A minibinder against RNA polymerase subunit sigma-24

Let's begin with the surface our binder covers: a mostly helical face of sigma-24 from Planctomycetota, where leucines, isoleucines and alanines lie alongside several arginines. Every structure and outcome here is a computed prediction, untested by experiment.

Here is the target: MNGDDEKQVKAVLSGDRKAFDVLVGRYQRQAVAVAARMLGNIDDAMEAAQEGFLRAYQALGQLKEPARFGPWLMKIMANQALNARRSRRRDPKLSLTRPLGPDKQDDAPLPLASKDPTVTEQLAAGELAEALQQAIDELPENLRTPLILFSVEKLPQKEIADIMNCSLQTVKWSVFEARRQLRKRLQKML

And the 65-residue starting binder: MKKKKMKKILIKLKKKLKLLKKLYKIVKKNGNEEDAEKVDFLIKIAESIIEQLKKELEDDDDDDD

Computed backbone of the complex, before any changes:
Amino acid sequence: MNGDDEKQVKAVLSGDRKAFDVLVGRYQRQAVAVAARMLGNIDDAMEAAQEGFLRAYQALGQLKEPARFGPWLMKIMANQALNARRSRRRDPKLSLTRPLGPDKQDDAPLPLASKDPTVTEQLAAGELAEALQQAIDELPENLRTPLILFSVEKLPQKEIADIMNCSLQTVKWSVFEARRQLRKRLQKML
Amino acid sequence: MKKKKMKKILIKLKKKLKLLKKLYKIVKKNGNEEDAEKVDFLIKIAESIIEQLKKELEDDDDDDD
């Protein structure tokens, strides 16, 4: 809860370094997930998240509203991930899922799969989830990144523009176009 | 005609969002935190798509029944 974040941030600023470990534990999974969705490689994402936490610790005194630690941290994480991506020139479209051998069927539907009689809605939900994930993966990177930062991480579009080093208008168009493309893909399942 | 089609799409998207939320509850109850995070991610994207469509309907004309 964000209120407890405020307590921990104030404790860190008062010299209690162990309070920052609490914040790391609370946000580590989210930070790695953000970085992984941007970098396409879990090992790179873990490294970027670690660097992001170090930067957040060093910059914590710049956080004007301690209760907003979460969004502030995610801005730092996104910036670290984009910096890492620019430095690498590696394949940014790597799958976030494990390579699943088509001959193993270990790529069975997400743990959503159930075969009992009440599963009609569960099967429909699983198919929807797979289709939406596939549509997101197929988005151009210049649309996918701002979409995720705005819609999932809830960053203001002005901050996204700073992170991506582009104009506010470019971010607005990118989010609009990403959502439009996803809507068109989902209409095929209506 | 365009507005009427958009309203039908919005209704269907809201139904799909409800399905995703039910899926989230099931996955979360089963203790699979990684999959729950994946479904939550998709829920947030679906909500974003719905939000934009609602805005497009408001901008056109909201006196159509």
């Amino acid at each position: 809860m964000n209120g407890d974040d405020e307590k921990q941030v104030k404790a860190v600023l008062s010299g209690d370094r162990k309070a920052f470990d609490v914040l790391v534990g609370r946000y580590q999974r989210q930070a790695v997930a953000v970085a992984a969705r941007m970098l396409g490689n879990i090992d790179d994402a873990m490294e970027a998240a670690q660097e992001g936490f170090l930067r957040a610790y060093q910059a914590l005194g710049q956080l004007k509203e301690p209760a907003r630690f979460g969004p502030w941290l995610m801005k730092i994480m996104a910036n670290q991930a984009l910096n890492a991506r620019r430095s690498r020139r590696r394949d940014p479209k790597l799958s976030l899922t494990r390579p699943l051998g088509p001959d193993k069927q270990d790529d069975a539907p997400l743990p959503l799969a159930s075969k009992d009689p009440t599963v009609t809605e569960q099967l429909a939900a699983g198919e929807l989830a797979e289709a939406l994930q596939q549509a997101i993966d197929e988005l151009p990177e210049n649309l996918r990144t701002p979409l995720i930062l705005f819609s999932v991480e809830k960053l203001p579009q002005k901050e996204i523009a700073d992170i991506m080093n582009c104009s506010l208008q470019t971010v607005k168009w990118s989010v609009f176009e990403a959502r439009r493309q996803l809507r068109k893909r989902l209409q095929k399942m209506l | 005609m365009k507005k009427k089609k958009m309203k039908k799409i919005l209704i269907k998207l809201k139904k799909k969002l409800k399905l995703l939320k039910k899926l989230y509850k099931i996955v979360k109850k089963n203790g699979n935190e990684e999959d729950a995070e994946k479904v939550d991610f998709l829920i947030k994207i679906a909500e974003s798509i719905i939000e934009q469509l609602k805005k497009e309907l408001e901008d056109d004309d909201d006196d159509d029944d």

The binder's first helix runs along target A125, L128 and L190, while its second meets target I136, V152 and R179. Each variant is built on the best design so far, and its substitutions are kept only if it does better. Substituted residues are always the binder's, and the partners they touch are the target's.

1. We start with L to K at position 19 and F to E at position 41. L19, in the first helix, touches E121; F41, in the second, rests against R37, I136, I148 and V152. Against the starting design, predicted binding is judged worse. K19 has no steady partner, E41 loses both isoleucines, and the binder shifts. A charge probably suits that greasy patch poorly, though either substitution could contribute.

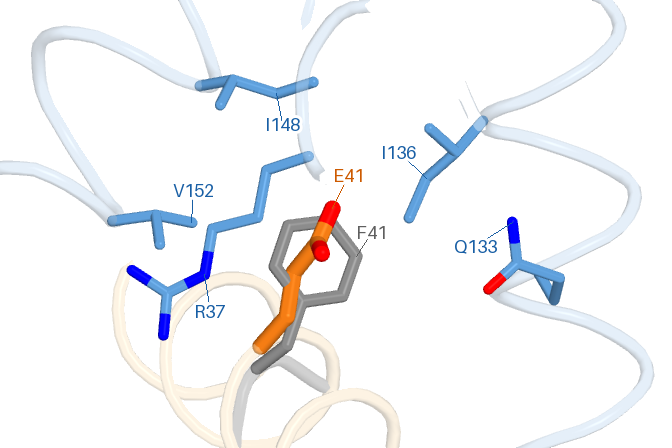
F to E at position 41, with the old side chain gray, the new one orange, and target R37, I136, I148 and V152 blue. In every panel, a dashed line is a polar contact in that particular model; the text goes by what most predictions agree on, which may be fewer bonds.

2. Now take K to S at position 22 and K to E at position 29, both in the first helix. K22 forms a salt bridge with E121; K29 has no regular contact. Versus the starting design, this variant is predicted to bind better, so we keep both. Neither new residue holds on to the target, and the contacts don't explain the gain.

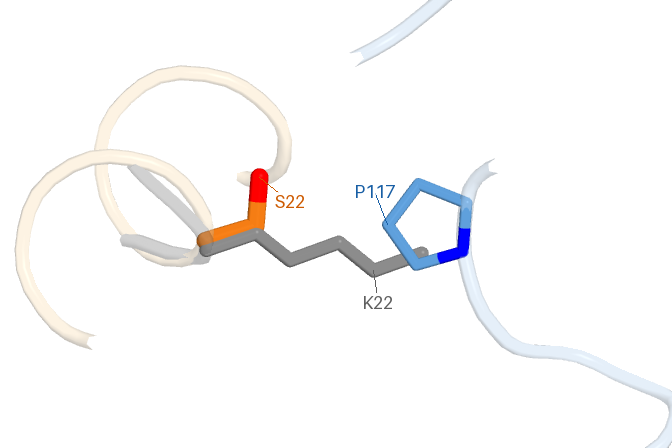
K to S at position 22 near target P117, with the old binder laid onto the new pose.

3. In the second helix, we try I to L at position 45 and L to R at position 53. I45 nestles among I136, L147 and V152, and L53 leans on R183. With these applied, binding is expected to drop sharply. The binder can't be placed reliably, so its new contacts are unknown. Leucine's different branching may fit poorly, or R53 may repel target R183.

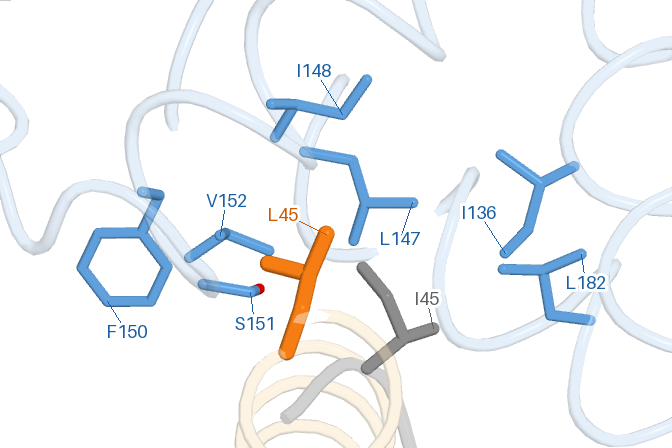
I to L at position 45, laid onto the earlier pose, with target I136, L147 and V152.

4. Next come L to A at position 13, E to V at position 29 and L to I at position 42. L13 contacts R183 and L186, E29 has no partner, and L42 meets A129, L132 and Q133. The computed verdict: destabilizing for binding. I42 keeps the same neighbors, but A13 only grazes L186. Losing leucine's bulk at position 13 is a plausible cause.

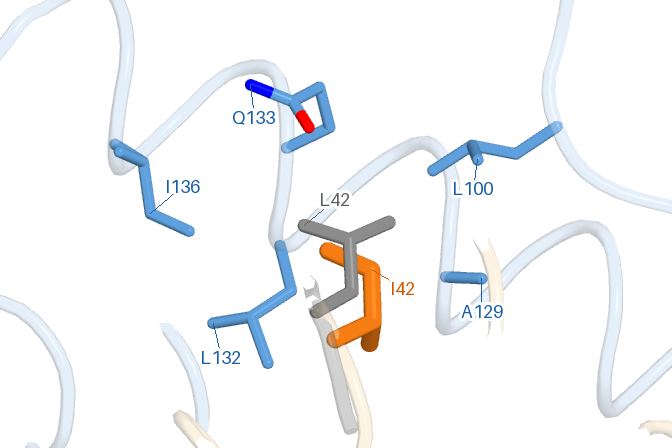
L to I at position 42, beside target A129, L132 and Q133.

5. Consider L to F at position 42, K to R at position 44 and Q to D at position 52. L42 touches A129, L132 and Q133; K44 lies on V152, near the like-charged R37; Q52 hydrogen-bonds to R179 and the F176 backbone. Introduced together, these greatly impair predicted binding. F42 keeps its partners, R44 bonds to the V152 backbone, and D52 trades glutamine's hydrogen bonds for a salt bridge with R183. The binder shifts, perhaps because aspartate is too short or phenylalanine too bulky.

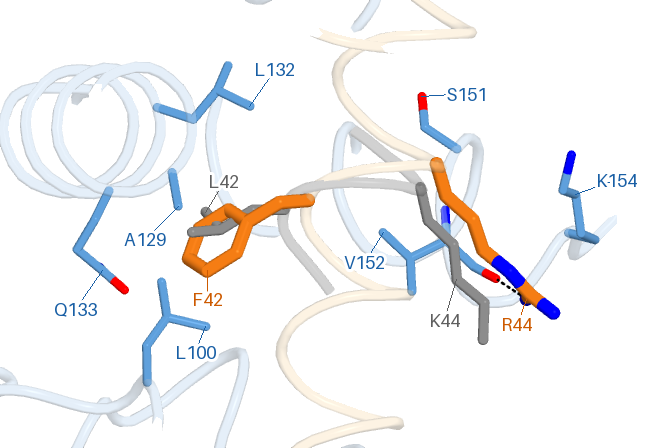
L to F at position 42 and K to R at position 44, with target A129, L132, Q133 and V152.

6. Let's talk about L to V at position 19, L to V at position 23 and N to H at position 30. L19 covers E121, A125 and L128, L23 touches L100 and A125, and N30 has no lasting contact. The combination hurts modelled binding. V19 loses L128, V23 only brushes A125, H30 skims P111 and A113, and the binder moves. Valine likely lacks the reach for this surface.

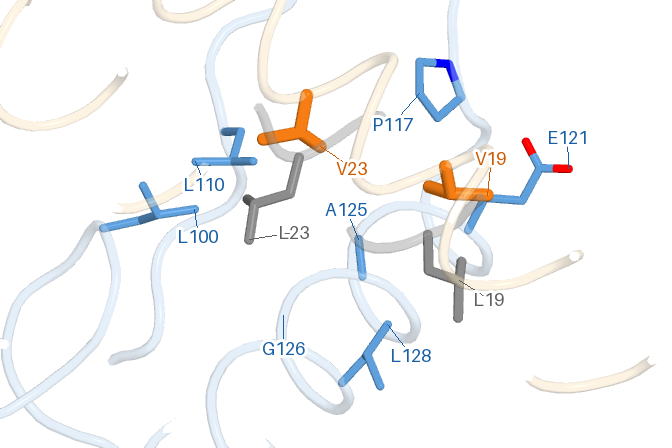
L to V at positions 19 and 23, with target L100, E121, A125 and L128.

7. Here we have L to G at position 20, N to A at position 30 and D to Y at position 35. L20 sits against L128 and A129, N30 is unengaged, and D35 grazes P99. Compared with the best design so far, predicted binding is judged far worse. G20 and A30 hold nothing, Y35 brushes L110, and the pose changes. Glycine removes a hydrophobic contact and tends to loosen helices, making it the likeliest cause.

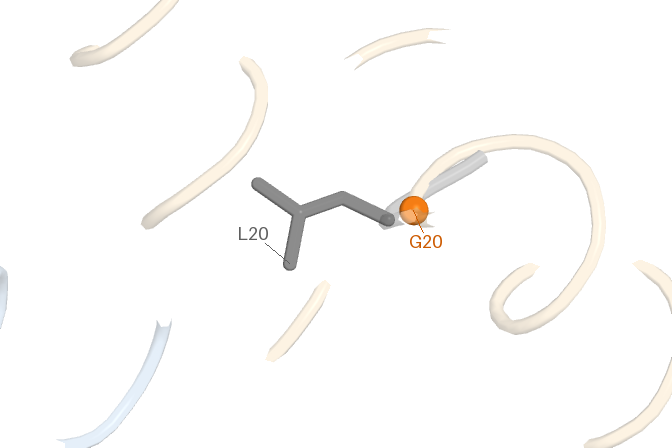
L to G at position 20, with the old binder laid onto the new pose and no target residue close enough to draw.

8. This variant combines L to I at position 20, L to I at position 23 and E to S at position 29. L20 meets L128 and A129, L23 meets L100 and A125, and E29 has no partner. Versus the best design so far, it is predicted to bind worse. I20 swaps A129 for A125, I23 makes only glancing contacts, and the binder shifts. The side chains remain hydrophobic, so their shape probably matters.

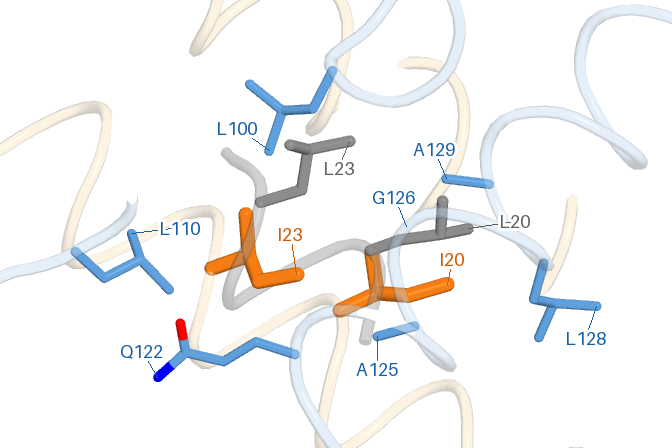
L to I at positions 20 and 23, with target A125, L128 and A129.

9. Back in the second helix, take I to W at position 49 and Q to E at position 52. I49 lies against R179, L182 and R183, while Q52 bonds to F176 and R179. If we apply both, binding is expected to fall steeply. W49 exchanges R179 for L186, E52 scarcely reaches R179, and binder I9 and L13 lose target R183. Tryptophan may crowd out the first helix, and glutamate cannot donate the hydrogen bond that the F176 backbone accepts.

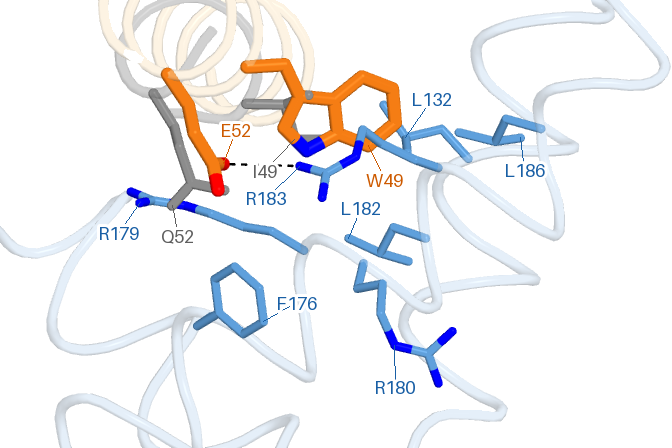
I to W at position 49 and Q to E at position 52, with target F176, R179, R183 and L186.

10. Now we have E to L at position 29 and, in the connecting loop, N to D at position 32. Neither old residue has a steady partner. The computed verdict: about neutral for binding, so neither is kept. L29 stays unengaged and D32 only skims R98, suggesting that both lie outside the main interface.

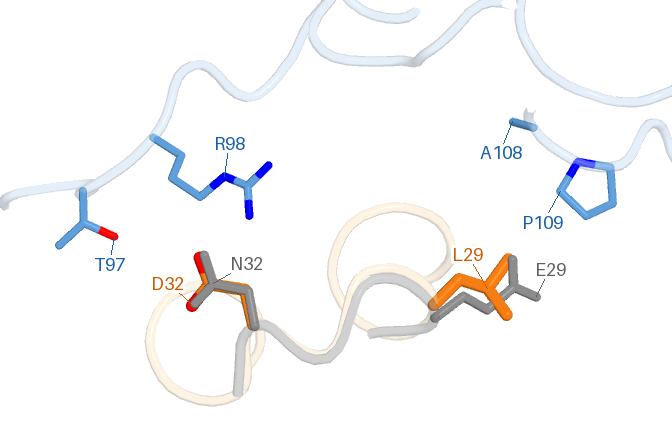
E to L at position 29 and N to D at position 32, with target T97, R98, A108 and P109.

11. Staying nearby, we try N to W at position 32 and D to V at position 35. N32 has no regular contact, and D35 lightly touches P99. In this binder, the pair severely impairs predicted binding. Neither new residue engages the target, yet the binder moves and its L13 loses R183 and L186. Local contacts don't explain this; possibly the turn into the second helix is disturbed.

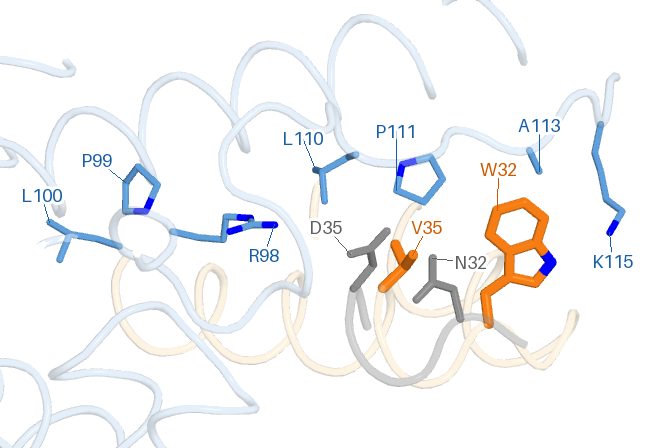
N to W at position 32 and D to V at position 35, with target R98, P99 and L100.

12. Let's turn to E to D at position 29 and F to M at position 41. E29 has no partner, while F41 spans R37, I136, I148 and V152. The pair hurts modelled binding. D29 remains unengaged, and M41 loses both isoleucines, just as glutamate did. Methionine is hydrophobic too, so the patch seems to favor the breadth of the ring.

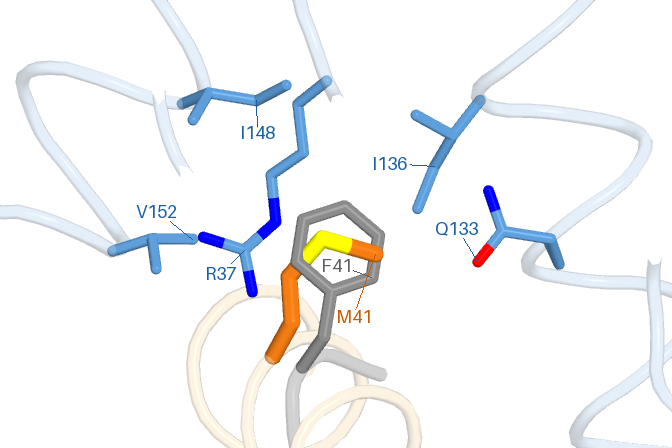
F to M at position 41, with target R37, I136, I148 and V152.

13. Next are K to Q at position 16, L to M at position 19 and L to T at position 53. K16 touches L128, L186, M189 and L190; L19 touches E121, A125 and L128; L53 touches R183. Against the best design so far, predicted binding is judged better, and all three carry forward. Q16 hydrogen-bonds to the backbone of L186 and L190, M19 covers A124, A125 and L128, and T53 bonds to R183. Binder K12 also gains backbone bonds to Q187 and M189. Together these may secure the target's C-terminal end, though we can't credit any single substitution.

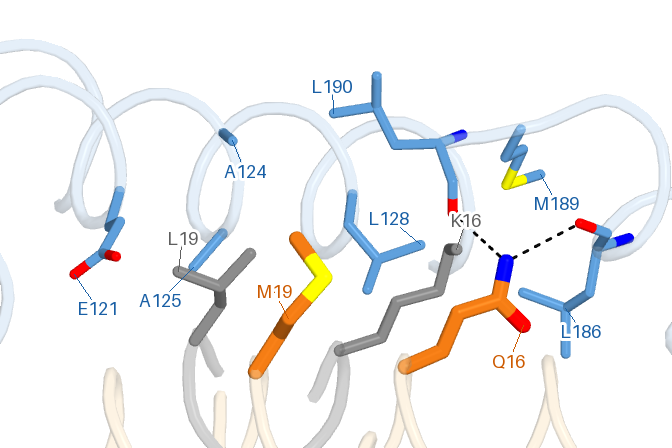
K to Q at position 16 and L to M at position 19, with target A124, L128, L186 and L190.

14. We move to I to Q at position 26, K to M at position 38 and I to M at position 49. I26 contacts P117 and Q122, K38 grazes L100, and I49 meets R179, L182 and R183. Versus the best design so far, this is predicted to bind worse. Q26 bonds to Q122 but loses P117, and M38 brushes R37 and Q133. M49 adds L186 as binder L13 loses it, echoing tryptophan, so a longer residue here may compete with the first helix.

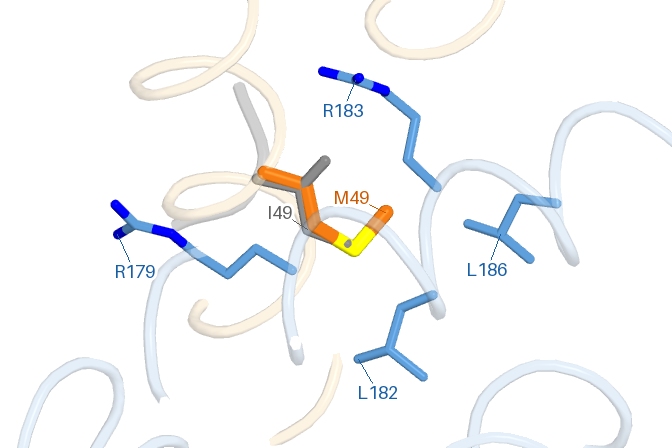
I to M at position 49, with target R179, L182, R183 and L186.

15. Consider L to E at position 20 and V to A at position 27, in the first helix. L20 rests on L128 and A129; V27 has no steady contact. With both applied, binding is expected to go down a long way. The binder repositions, with E20 on L123 and A27 on V119, and its K12 loses Q187 and M189. As with glycine and isoleucine, giving up leucine's fit at position 20 is the likely cost.

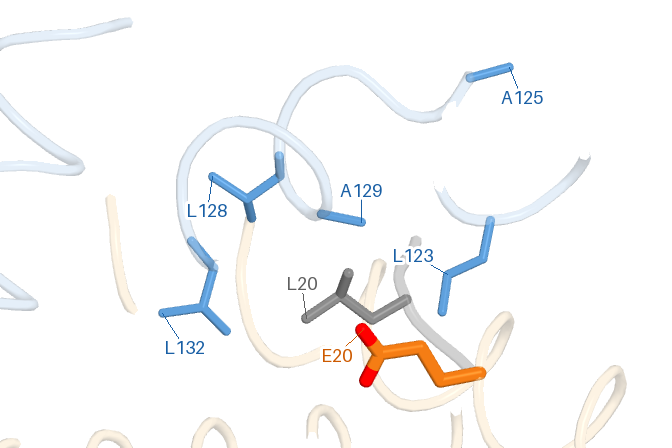
L to E at position 20, with target L123, L128 and A129.

16. Here are K to R at position 25, E to A at position 37 and D to E at position 61. Only E37 has a steady partner, R29. The computed verdict: roughly neutral for binding, and none is kept. No new residue engages the target, so the R29 contact appears dispensable.

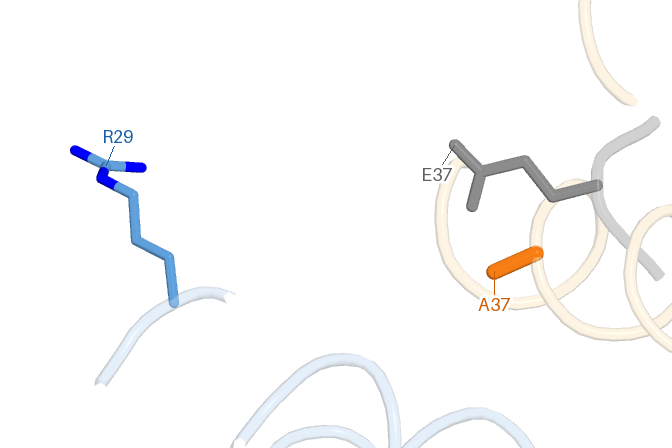
E to A at position 37, with target R29.

17. Now take K to R at position 12, E to V at position 34 and K to E at position 44. K12 bonds to the backbone of Q187 and M189, E34 skims R29, and K44 lies on V152. Once introduced, these impair predicted binding. R12 bonds to the backbone of M189 and L190, V34 has no partner, and E44 gains a salt bridge with K154. Meanwhile binder S48 and Q52 each lose a hydrogen bond to R179, which may outweigh that gain.

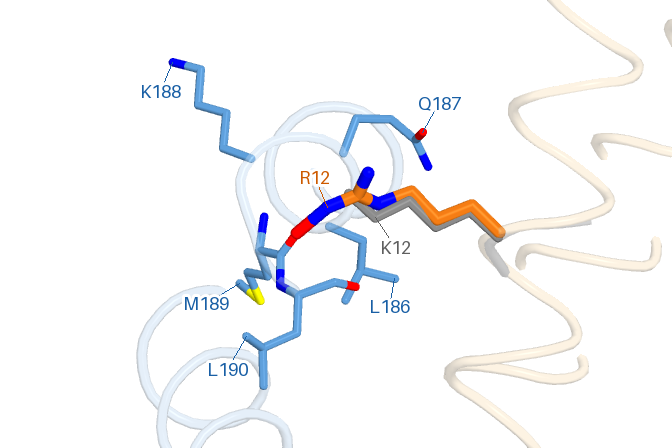
K to R at position 12, with target Q187, M189 and L190.

18. Let's talk about E to K at position 29 and D to N at position 40, one in each helix. Neither old residue has a lasting contact. The pair leaves modelled binding essentially unchanged and isn't kept. The new residues are equally unengaged. Restoring K29 at no apparent cost hints that S22 mattered more in variant 2, although neither is tested alone.

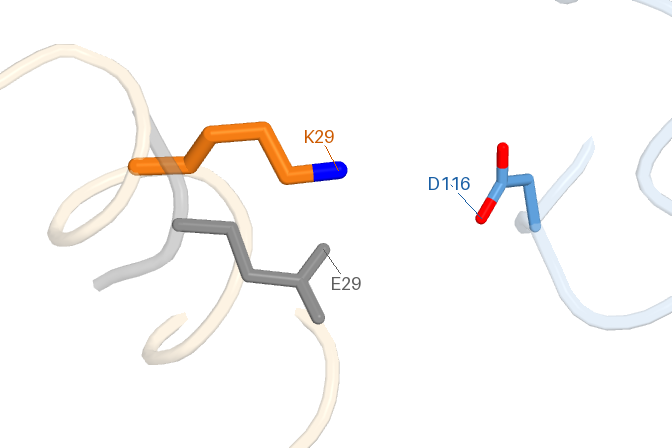
E to K at position 29, with target D116.

The best design overall is variant 13, carrying Q16, M19, S22, E29 and T53. It is predicted to bind far better than the start, with a confidently modelled interface.

Its sequence is: MKKKKMKKILIKLKKQLKMLKSLYKIVKENGNEEDAEKVDFLIKIAESIIEQTKKELEDDDDDDD

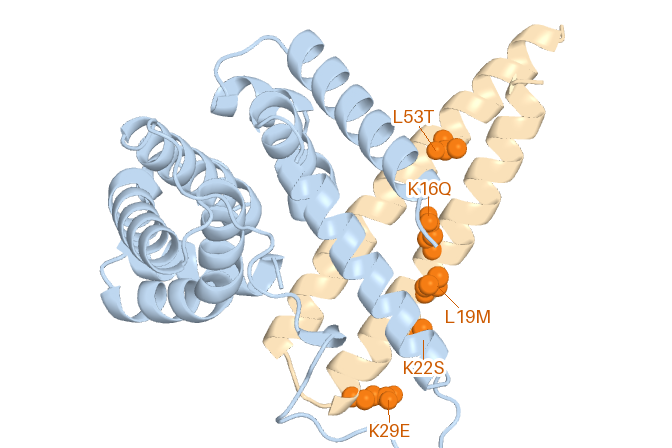
The whole final complex, with the target pale blue, the binder pale orange and the side chains that differ from the start as orange spheres.

So what does this target want? Remembering that substitutions always come in groups here, the predictions favor closely fitted hydrophobic side chains on both binder helices. On the first, that means L13 against target L186, and M19, L20 and L23 over target A125, L128 and A129. On the second, it means an aromatic F41 on target I136 and I148, with L42, I45 and I49 continuing the stripe.

Around that core, they favor hydrogen bonding: binder K12 and Q16 to the target's C-terminal backbone, and neutral S48, Q52 and T53 to target S151, F176, R179 and R183. Binder positions 25, 29, 37, 40 and 61 appear more tolerant.

They disfavor shrinking, rebranching or charging the core residues, longer side chains at 49, acids at 52, and hydrophobic replacements at 32 and 35 together. And they favor preserving the packing and the hydrogen bonds to target R179 over trading either for a new salt bridge.